Engineer: The target is small ribosomal subunit protein bS20 from Listeria: MPNIKSAIKRVKTTETRNSRNASQRTAMRTAVKKFEQAAENNADNAKELYVEASKKLDSAVNKGLLHKNNAARNKSRLAKKLAK

The starting antibody Fv, numbered sequentially along each chain: VH: EVKLHQSGAELVNPGASVKISCKAPGYTFTNYFIEWVKQRPGHGLEWIGEIDPEDGETNYNEKFKDKATFTADTSSNTAYMQLSSLTSDDSAVYYCAKHLFIYWGQGTTVTVSS VL: DIELTQSPSSMYASLGERVTITCKASQDIAKQLNWFQQKPGKSPKTLIYHTKLLADGVPSRFSGSGSGQDYSLIISSLEFEDMGIYYCLQSLGNPWTFGGGTKLELK

Structure prediction before any mutation:
Amino acid sequence: MPNIKSAIKRVKTTETRNSRNASQRTAMRTAVKKFEQAAENNADNAKELYVEASKKLDSAVNKGLLHKNNAARNKSRLAKKLAK
Amino acid sequence: EVKLHQSGAELVNPGASVKISCKAPGYTFTNYFIEWVKQRPGHGLEWIGEIDPEDGETNYNEKFKDKATFTADTSSNTAYMQLSSLTSDDSAVYYCAKHLFIYWGQGTTVTVSS
Amino acid sequence: DIELTQSPSSMYASLGERVTITCKASQDIAKQLNWFQQKPGKSPKTLIYHTKLLADGVPSRFSGSGSGQDYSLIISSLEFEDMGIYYCLQSLGNPWTFGGGTKLELK
């Protein structure tokens, strides 16, 4: 039977990891949404926001939150919105 | 608009270390990975790895993980690459670039003498 | 590692000529392919990112195409300032890898 210290440590570690992952996914979704809005409005900064969204997608891959093929599909979808 | 400015050429002894700086003036420093690239005459271009200045996270090419160390200082908008235990194979031009290589630094020549 | 094979390794071309440089990947890279130009004594300059998106300030005579393993850079009408070495880079898998380069010289 694990002692109280061991059980407390496991709970704290799980909660910290879940909060970090949720925050990172939110930042990724926010960057993608910001780019999509800029691209839809033909804003002058759309290319910069594409690079920022690409950074968040790649960061998620590096952290194990997203598979590289999924990130590549997302980047391709976003790149089509820049195609002109 | 934002250009990357690298530190000057280095002439160093074998076994020493060198630290190359890459300054990205402006508001966008934490919005991009900083990429590091090696170029030797006749050997083309090699990706060394990248750093996220936002949280300091690094991603190394396995070939260079024991050679290069990346850091970033957001207060000065400057990324750094330290090369350790230098040998003649480390003599090269080293570039920094923004993620997706939208902008490149001017390059830093490192020469390892005997 | 994903290998990129550029063809040709070098070529001569005349002003106004259409130039095509190819980059073949050892596996599907999902359009994560970029093109750079490097002139003697200068740092690389990005031409194309994500297969066909032109970087800022790049003349419209440059274009890119491809999918899967096969990619091309096209210069529709060669200009004197287009001489240099061209590189492709895949950015799908760690490590990111460059092609061996294509040297373009004036005939």

Analyst: Every structure and outcome here is computed, with no experimental confirmation.

Engineer: Is heavy p.Leu100Val/light p.Gln32Phe predicted to bind more strongly or weakly than the starting design, our reference?

Analyst: Far more weakly. Heavy Leu100 rests against target Val51, while light Gln32 touches target Ala72 and hydrogen-bonds to Lys75. Valine has less reach and phenylalanine cannot form that bond, but the variant has no reliable pose, and either mutation could be responsible.

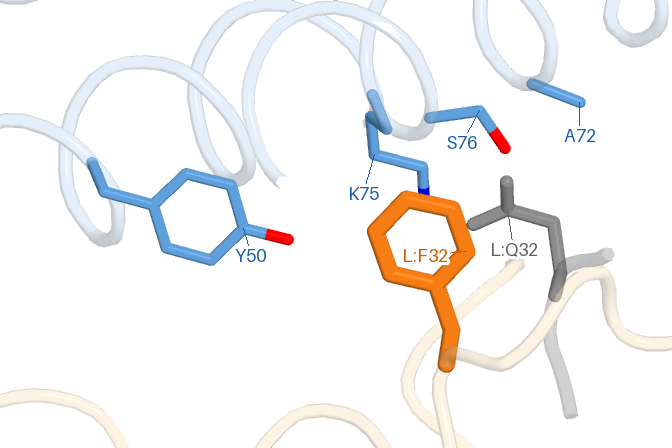
Light p.Gln32Phe near target Ala72 and Lys75, with the old side chain gray, the new one orange and target residues blue. Only one of the repeated predictions is pictured each time, with dashes for its possible hydrogen bonds; only those that persist from model to model count as bonds in the text.

Engineer: Does light p.Lys52Leu/p.Trp96Ser reduce predicted affinity?

Analyst: No, it raises it, and this becomes the reference. Neither position, in CDR-L2 and CDR-L3 respectively, holds a steady target contact before or after, and heavy Asn59 loses its hydrogen bond to target Asn62. The contacts don't explain the gain.

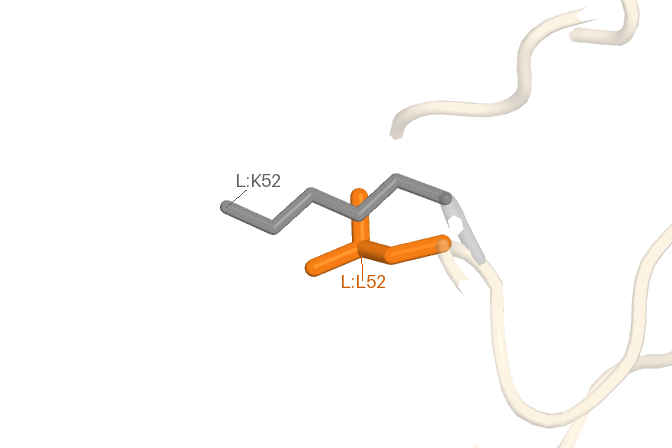
Light p.Lys52Leu, with no target residue close enough to draw.

Engineer: How does heavy p.Leu100Ile stack up on modelled binding?

Analyst: Roughly level, so leucine stays. This CDR-H3 leucine now meets target Val51 and Ser54, whereas isoleucine reaches only Val51. Keeping that hydrophobic contact with a similarly sized side chain seems sufficient.

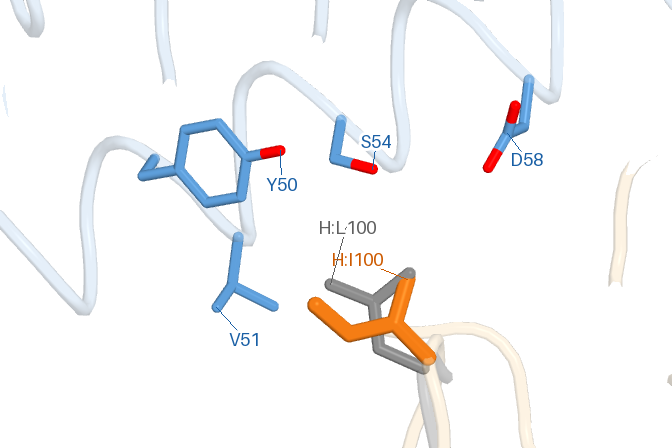
Heavy p.Leu100Ile near target Val51 and Ser54.

Engineer: What would you expect heavy p.Asp52His/p.His99Arg/p.Leu100Phe to do to binding?

Analyst: Probably weaken it greatly. In the reference, heavy Asp52 forms a salt bridge with target Lys55, heavy His99 contacts Lys55 and hydrogen-bonds to Asp58, and heavy Leu100 sits alongside. No dependable pose emerges for the variant. Removing an acid and adding a base near Lys55 may be unfavorable, as may the extra bulk, but these effects can't be separated.

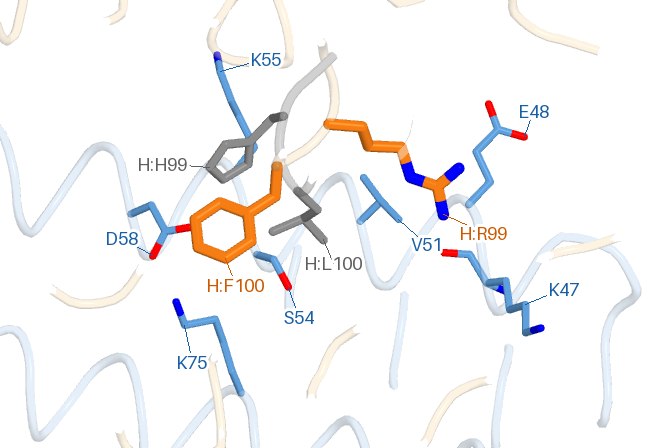
Heavy p.Leu100Phe and p.His99Arg overlaid on the earlier pose, near target Val51, Ser54, Lys55 and Asp58.

Engineer: Is light p.Leu92Glu a predicted upgrade?

Analyst: No, a large downgrade. Light Leu92, in CDR-L3, lies against target Lys68. Glutamate might seem a natural partner for lysine, yet the complex can no longer be placed with confidence. The leucine may be valuable for covering the lysine's hydrocarbon stem.

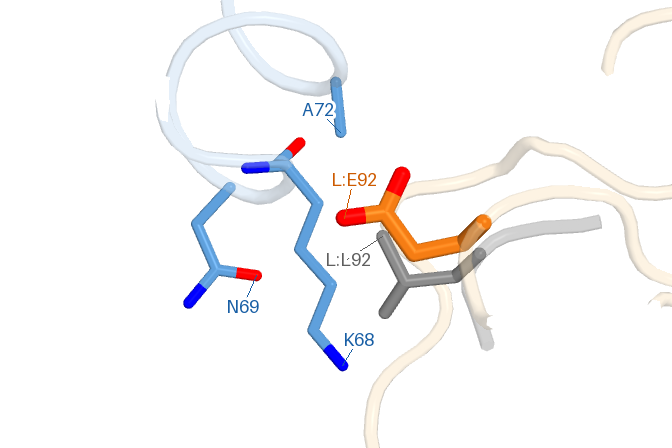
Light p.Leu92Glu overlaid on the earlier pose, near target Lys68, Asn69 and Ala72.

Engineer: Is light p.Ala30Val likely to gain or lose affinity?

Analyst: It is predicted to gain, and becomes the reference. In CDR-L1, alanine only grazes target Ala72 and Ser76. Valine settles against Ala72 and Arg73, and its backbone hydrogen-bonds to Ser76. Filling that space apparently outweighs light Lys31 coming close to the like charge of target Lys80.

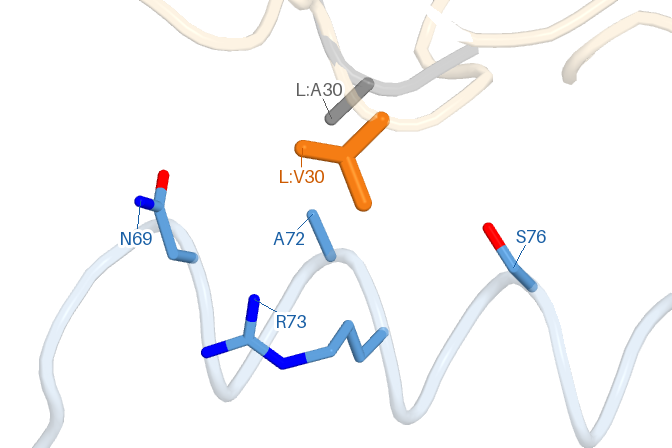
Light p.Ala30Val near target Ala72, Arg73 and Ser76.

Engineer: Is light p.Leu53Phe a stronger or weaker binder in the prediction?

Analyst: Much weaker. Light Leu53, in CDR-L2, nestles among target Tyr50, Ala79, Leu82 and Ala83. Phenylalanine keeps the alanines but trades Tyr50 and Leu82 for Lys80, suggesting the ring fits this hydrophobic patch poorly. Light Val30 also loses target Arg73 and Ser76, although heavy Asn31 gains a hydrogen bond to target Glu52.

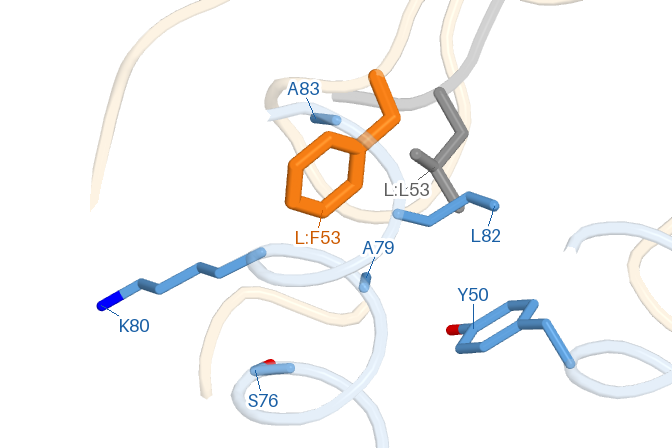
Light p.Leu53Phe near target Tyr50, Ala79, Lys80, Leu82 and Ala83.

Engineer: Does heavy p.Asp52Asn/light p.Asp56Asn lower computed affinity?

Analyst: Yes, sharply. Heavy position 52 goes from a salt bridge with target Lys55 to a hydrogen bond. Light position 56 goes from a salt bridge with target Lys47 to hardly any contact. Asparagine is shaped much like aspartate, so charge probably matters at one or both sites.

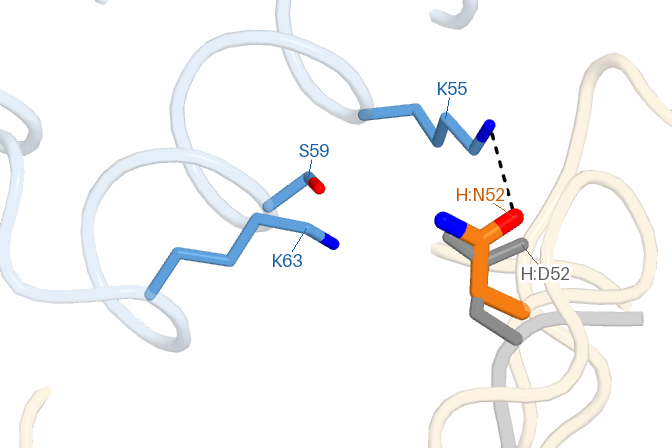
Heavy p.Asp52Asn near target Lys55 and Ser59.

Engineer: Where does heavy p.Glu54Trp stand against the reference on predicted binding?

Analyst: Far behind, with no trustworthy pose. Heavy Glu54, in CDR-H2, forms salt bridges with both target Lys55 and Lys56. A bulky, neutral tryptophan can supply neither, which likely explains the loss.

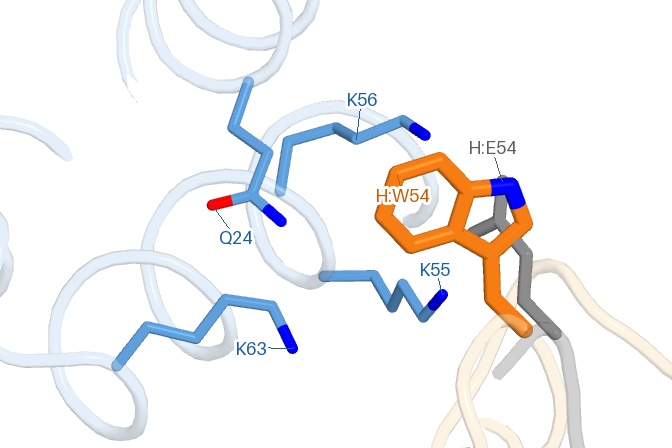
Heavy p.Glu54Trp overlaid on the earlier pose, near target Lys55 and Lys56.

Engineer: What effect on binding do you expect from heavy p.Glu57Asp?

Analyst: Probably next to none, so glutamate stays. It both leans on target Lys63 and forms a salt bridge with it. The shorter aspartate keeps only the bridge, suggesting that length matters little at this CDR-H2 position.

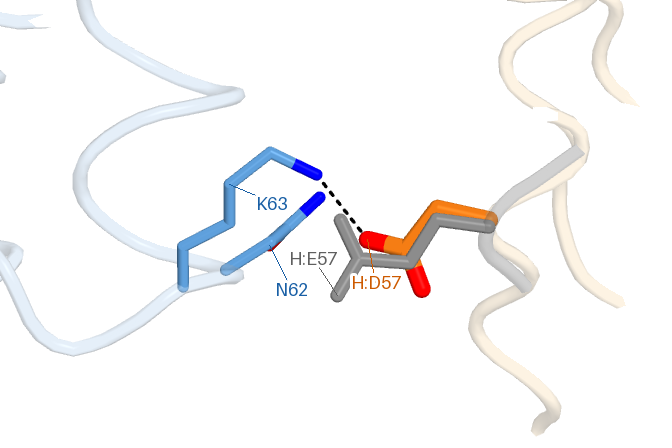
Heavy p.Glu57Asp near target Asn62 and Lys63.

Engineer: Is heavy p.Asp55Glu/light p.Leu52Trp an upgrade in modelled binding?

Analyst: No, a downgrade. Heavy position 55 keeps its salt bridge with target Lys63, but heavy Glu57 loses its own. Light Leu52 only brushes target Lys80 and Ala83, while tryptophan presses on both and on Ala79. Light His50 gains a hydrogen bond to target Ser76, as light Val30 loses its own along with the Arg73 contact. The new contacts may come at the expense of better ones, though neither mutation is isolated.

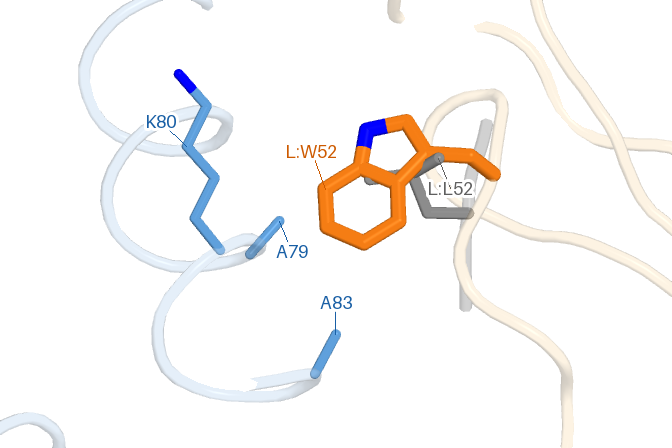
Light p.Leu52Trp near target Ala79, Lys80 and Ala83.

Engineer: Should heavy p.Tyr32Ser/heavy p.Ile102Met/light p.Val30Ile gain or lose affinity?

Analyst: It is expected to gain, and all three mutations enter the reference. Heavy Ser32, in CDR-H1, largely gives up tyrosine's contact with target Val51. Heavy Met102, in CDR-H3, reaches target Lys47, where isoleucine only skimmed Val51. Light Ile30 adds target Asn69 to Ala72 and Arg73 but drops the Ser76 bond.

Meanwhile, heavy His99 moves from target Lys55 and Asp58 to Val51, heavy Leu100 gains target Tyr50, and light Leu52 gains target Ala79. Broader nonpolar packing may be the benefit, but no single mutation can be credited.

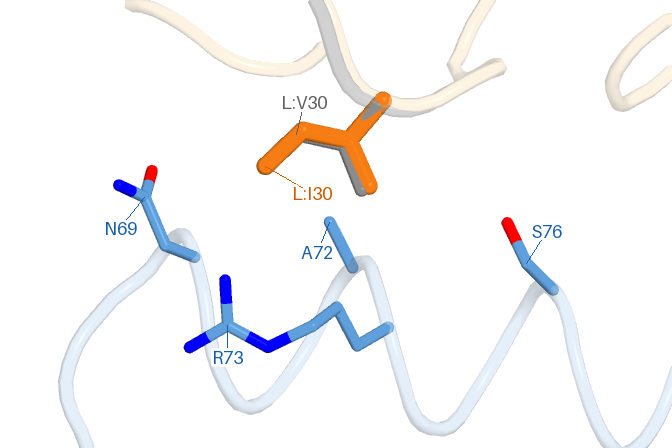
Light p.Val30Ile near target Asn69, Ala72, Arg73 and Ser76.

Engineer: Is heavy p.Ser32Glu/light p.Ile30Val predicted to be stronger or weaker?

Analyst: Far weaker. Heavy Glu32 lies against target Val51, which serine scarcely reaches, and heavy His99 leaves Val51 to bond with Asp58 again. Light Val30 recovers target Ser76 and loses Asn69. Since valine served well earlier, I suspect the charge against a hydrophobic residue, but this pair can't establish that.

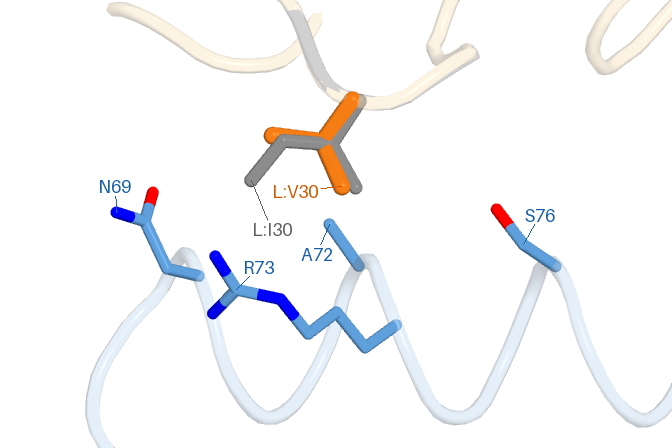
Light p.Ile30Val near target Asn69, Ala72, Arg73 and Ser76.

Engineer: Does heavy p.Glu57Asp/light p.Lys31Phe reduce predicted affinity?

Analyst: No, it leaves it about the same, and the reference stands. Heavy Asp57 again keeps the bridge to target Lys63. Light Phe31 retains lysine's contact with target Ser76 and replaces the like-charge encounter with Lys80 by packing. That relief may be offset by heavy Leu100 losing target Val51 and light Leu52 losing target Ala79.

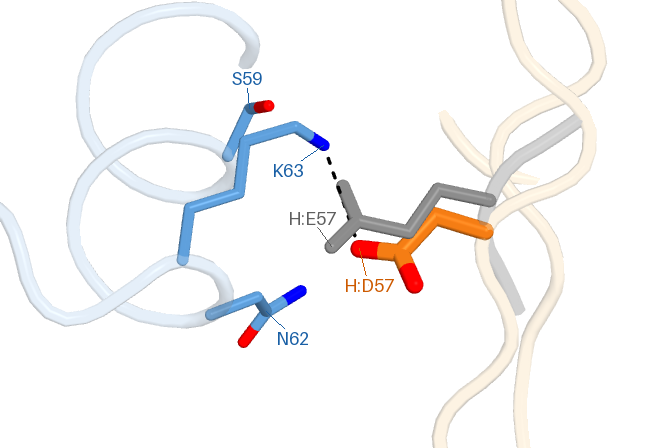
Heavy p.Glu57Asp near target Ser59, Asn62 and Lys63.

Engineer: How does heavy p.Ser32Glu alone compare on computed binding?

Analyst: Far behind. Serine's faint contacts with target Val51 and Lys55 give way to no steady contact, and the pose shifts. Heavy Phe33, Glu57 and His99 lose their packing against target Lys55, Lys63 and Val51 respectively. Glutamate is therefore enough to cause a large predicted loss, perhaps because nearby target Glu48 and Glu52 repel it.

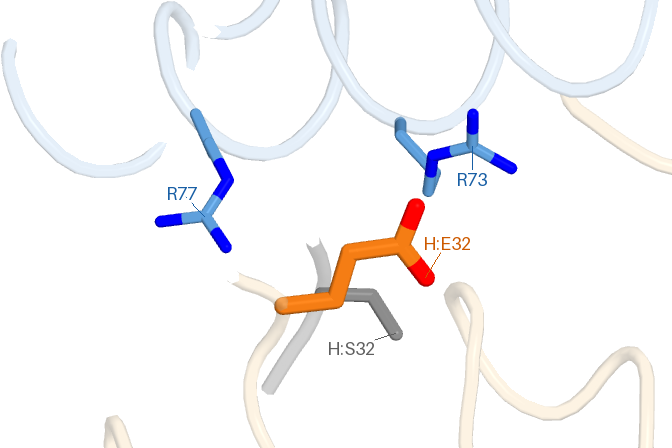
Heavy p.Ser32Glu near target Arg73 and Arg77, with the old binder overlaid on the new pose.

Engineer: What should heavy p.Leu100Tyr/light p.Ile30Asn do to binding strength?

Analyst: The prediction is that it weakens. Heavy Tyr100 keeps target Val51 and Ser54, loses Tyr50, and hydrogen-bonds to Asp58 and the backbone of Ser54 and Lys55. Light Asn30 retains only target Ala72, losing Asn69 and Arg73. Light His50 also moves from target Tyr50 to Ser76 and Ala79. The added hydrogen bonds apparently don't repay the lost packing, though either mutation could be at fault.

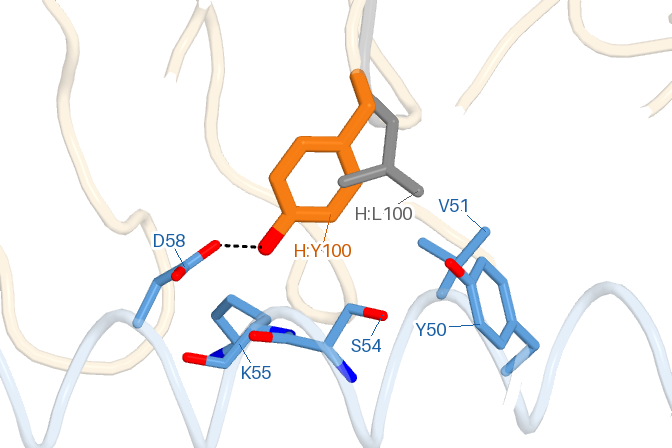
Heavy p.Leu100Tyr near target Tyr50, Val51, Ser54, Lys55 and Asp58.

Engineer: Which design comes out best overall?

Analyst: The one carrying heavy p.Tyr32Ser/p.Ile102Met and light p.Ala30Ile/p.Lys52Leu/p.Trp96Ser. It has a confidently modelled interface and is predicted to bind far better than the start.

Its sequence: VH: EVKLHQSGAELVNPGASVKISCKAPGYTFTNSFIEWVKQRPGHGLEWIGEIDPEDGETNYNEKFKDKATFTADTSSNTAYMQLSSLTSDDSAVYYCAKHLFMYWGQGTTVTVSS VL: DIELTQSPSSMYASLGERVTITCKASQDIIKQLNWFQQKPGKSPKTLIYHTLLLADGVPSRFSGSGSGQDYSLIISSLEFEDMGIYYCLQSLGNPSTFGGGTKLELK

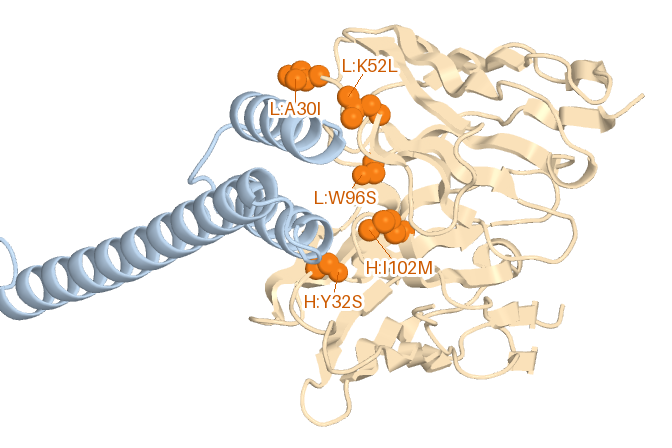
The final complex, with the target pale blue, the binder pale orange and side chains that differ from the start as orange spheres.

Engineer: What does this target want from a binder?

Analyst: The predictions favor acids facing its lysines: heavy Asp52 and Glu54 at target Lys55, with Glu54 also reaching Lys56, heavy Asp55 and either acid at heavy 57 for target Lys63, and light Asp56 for target Lys47.

Elsewhere on these helices, they favor medium-sized aliphatic side chains: leucine or isoleucine at heavy 100 against target Val51, light Leu53 in the patch around target Tyr50 and Leu82, light Leu92 on target Lys68, and valine or isoleucine at light 30 against target Ala72 and Arg73. Heavy Phe33 over target Lys55, Asp58 and Ser59, and light Gln32 bonded to target Lys75, also persist in the best design.

They disfavor removing the paired acids, putting glutamate at heavy 32 or light 92, and placing large rings at heavy 54 or light 53, as well as adding contacts at the cost of existing packing.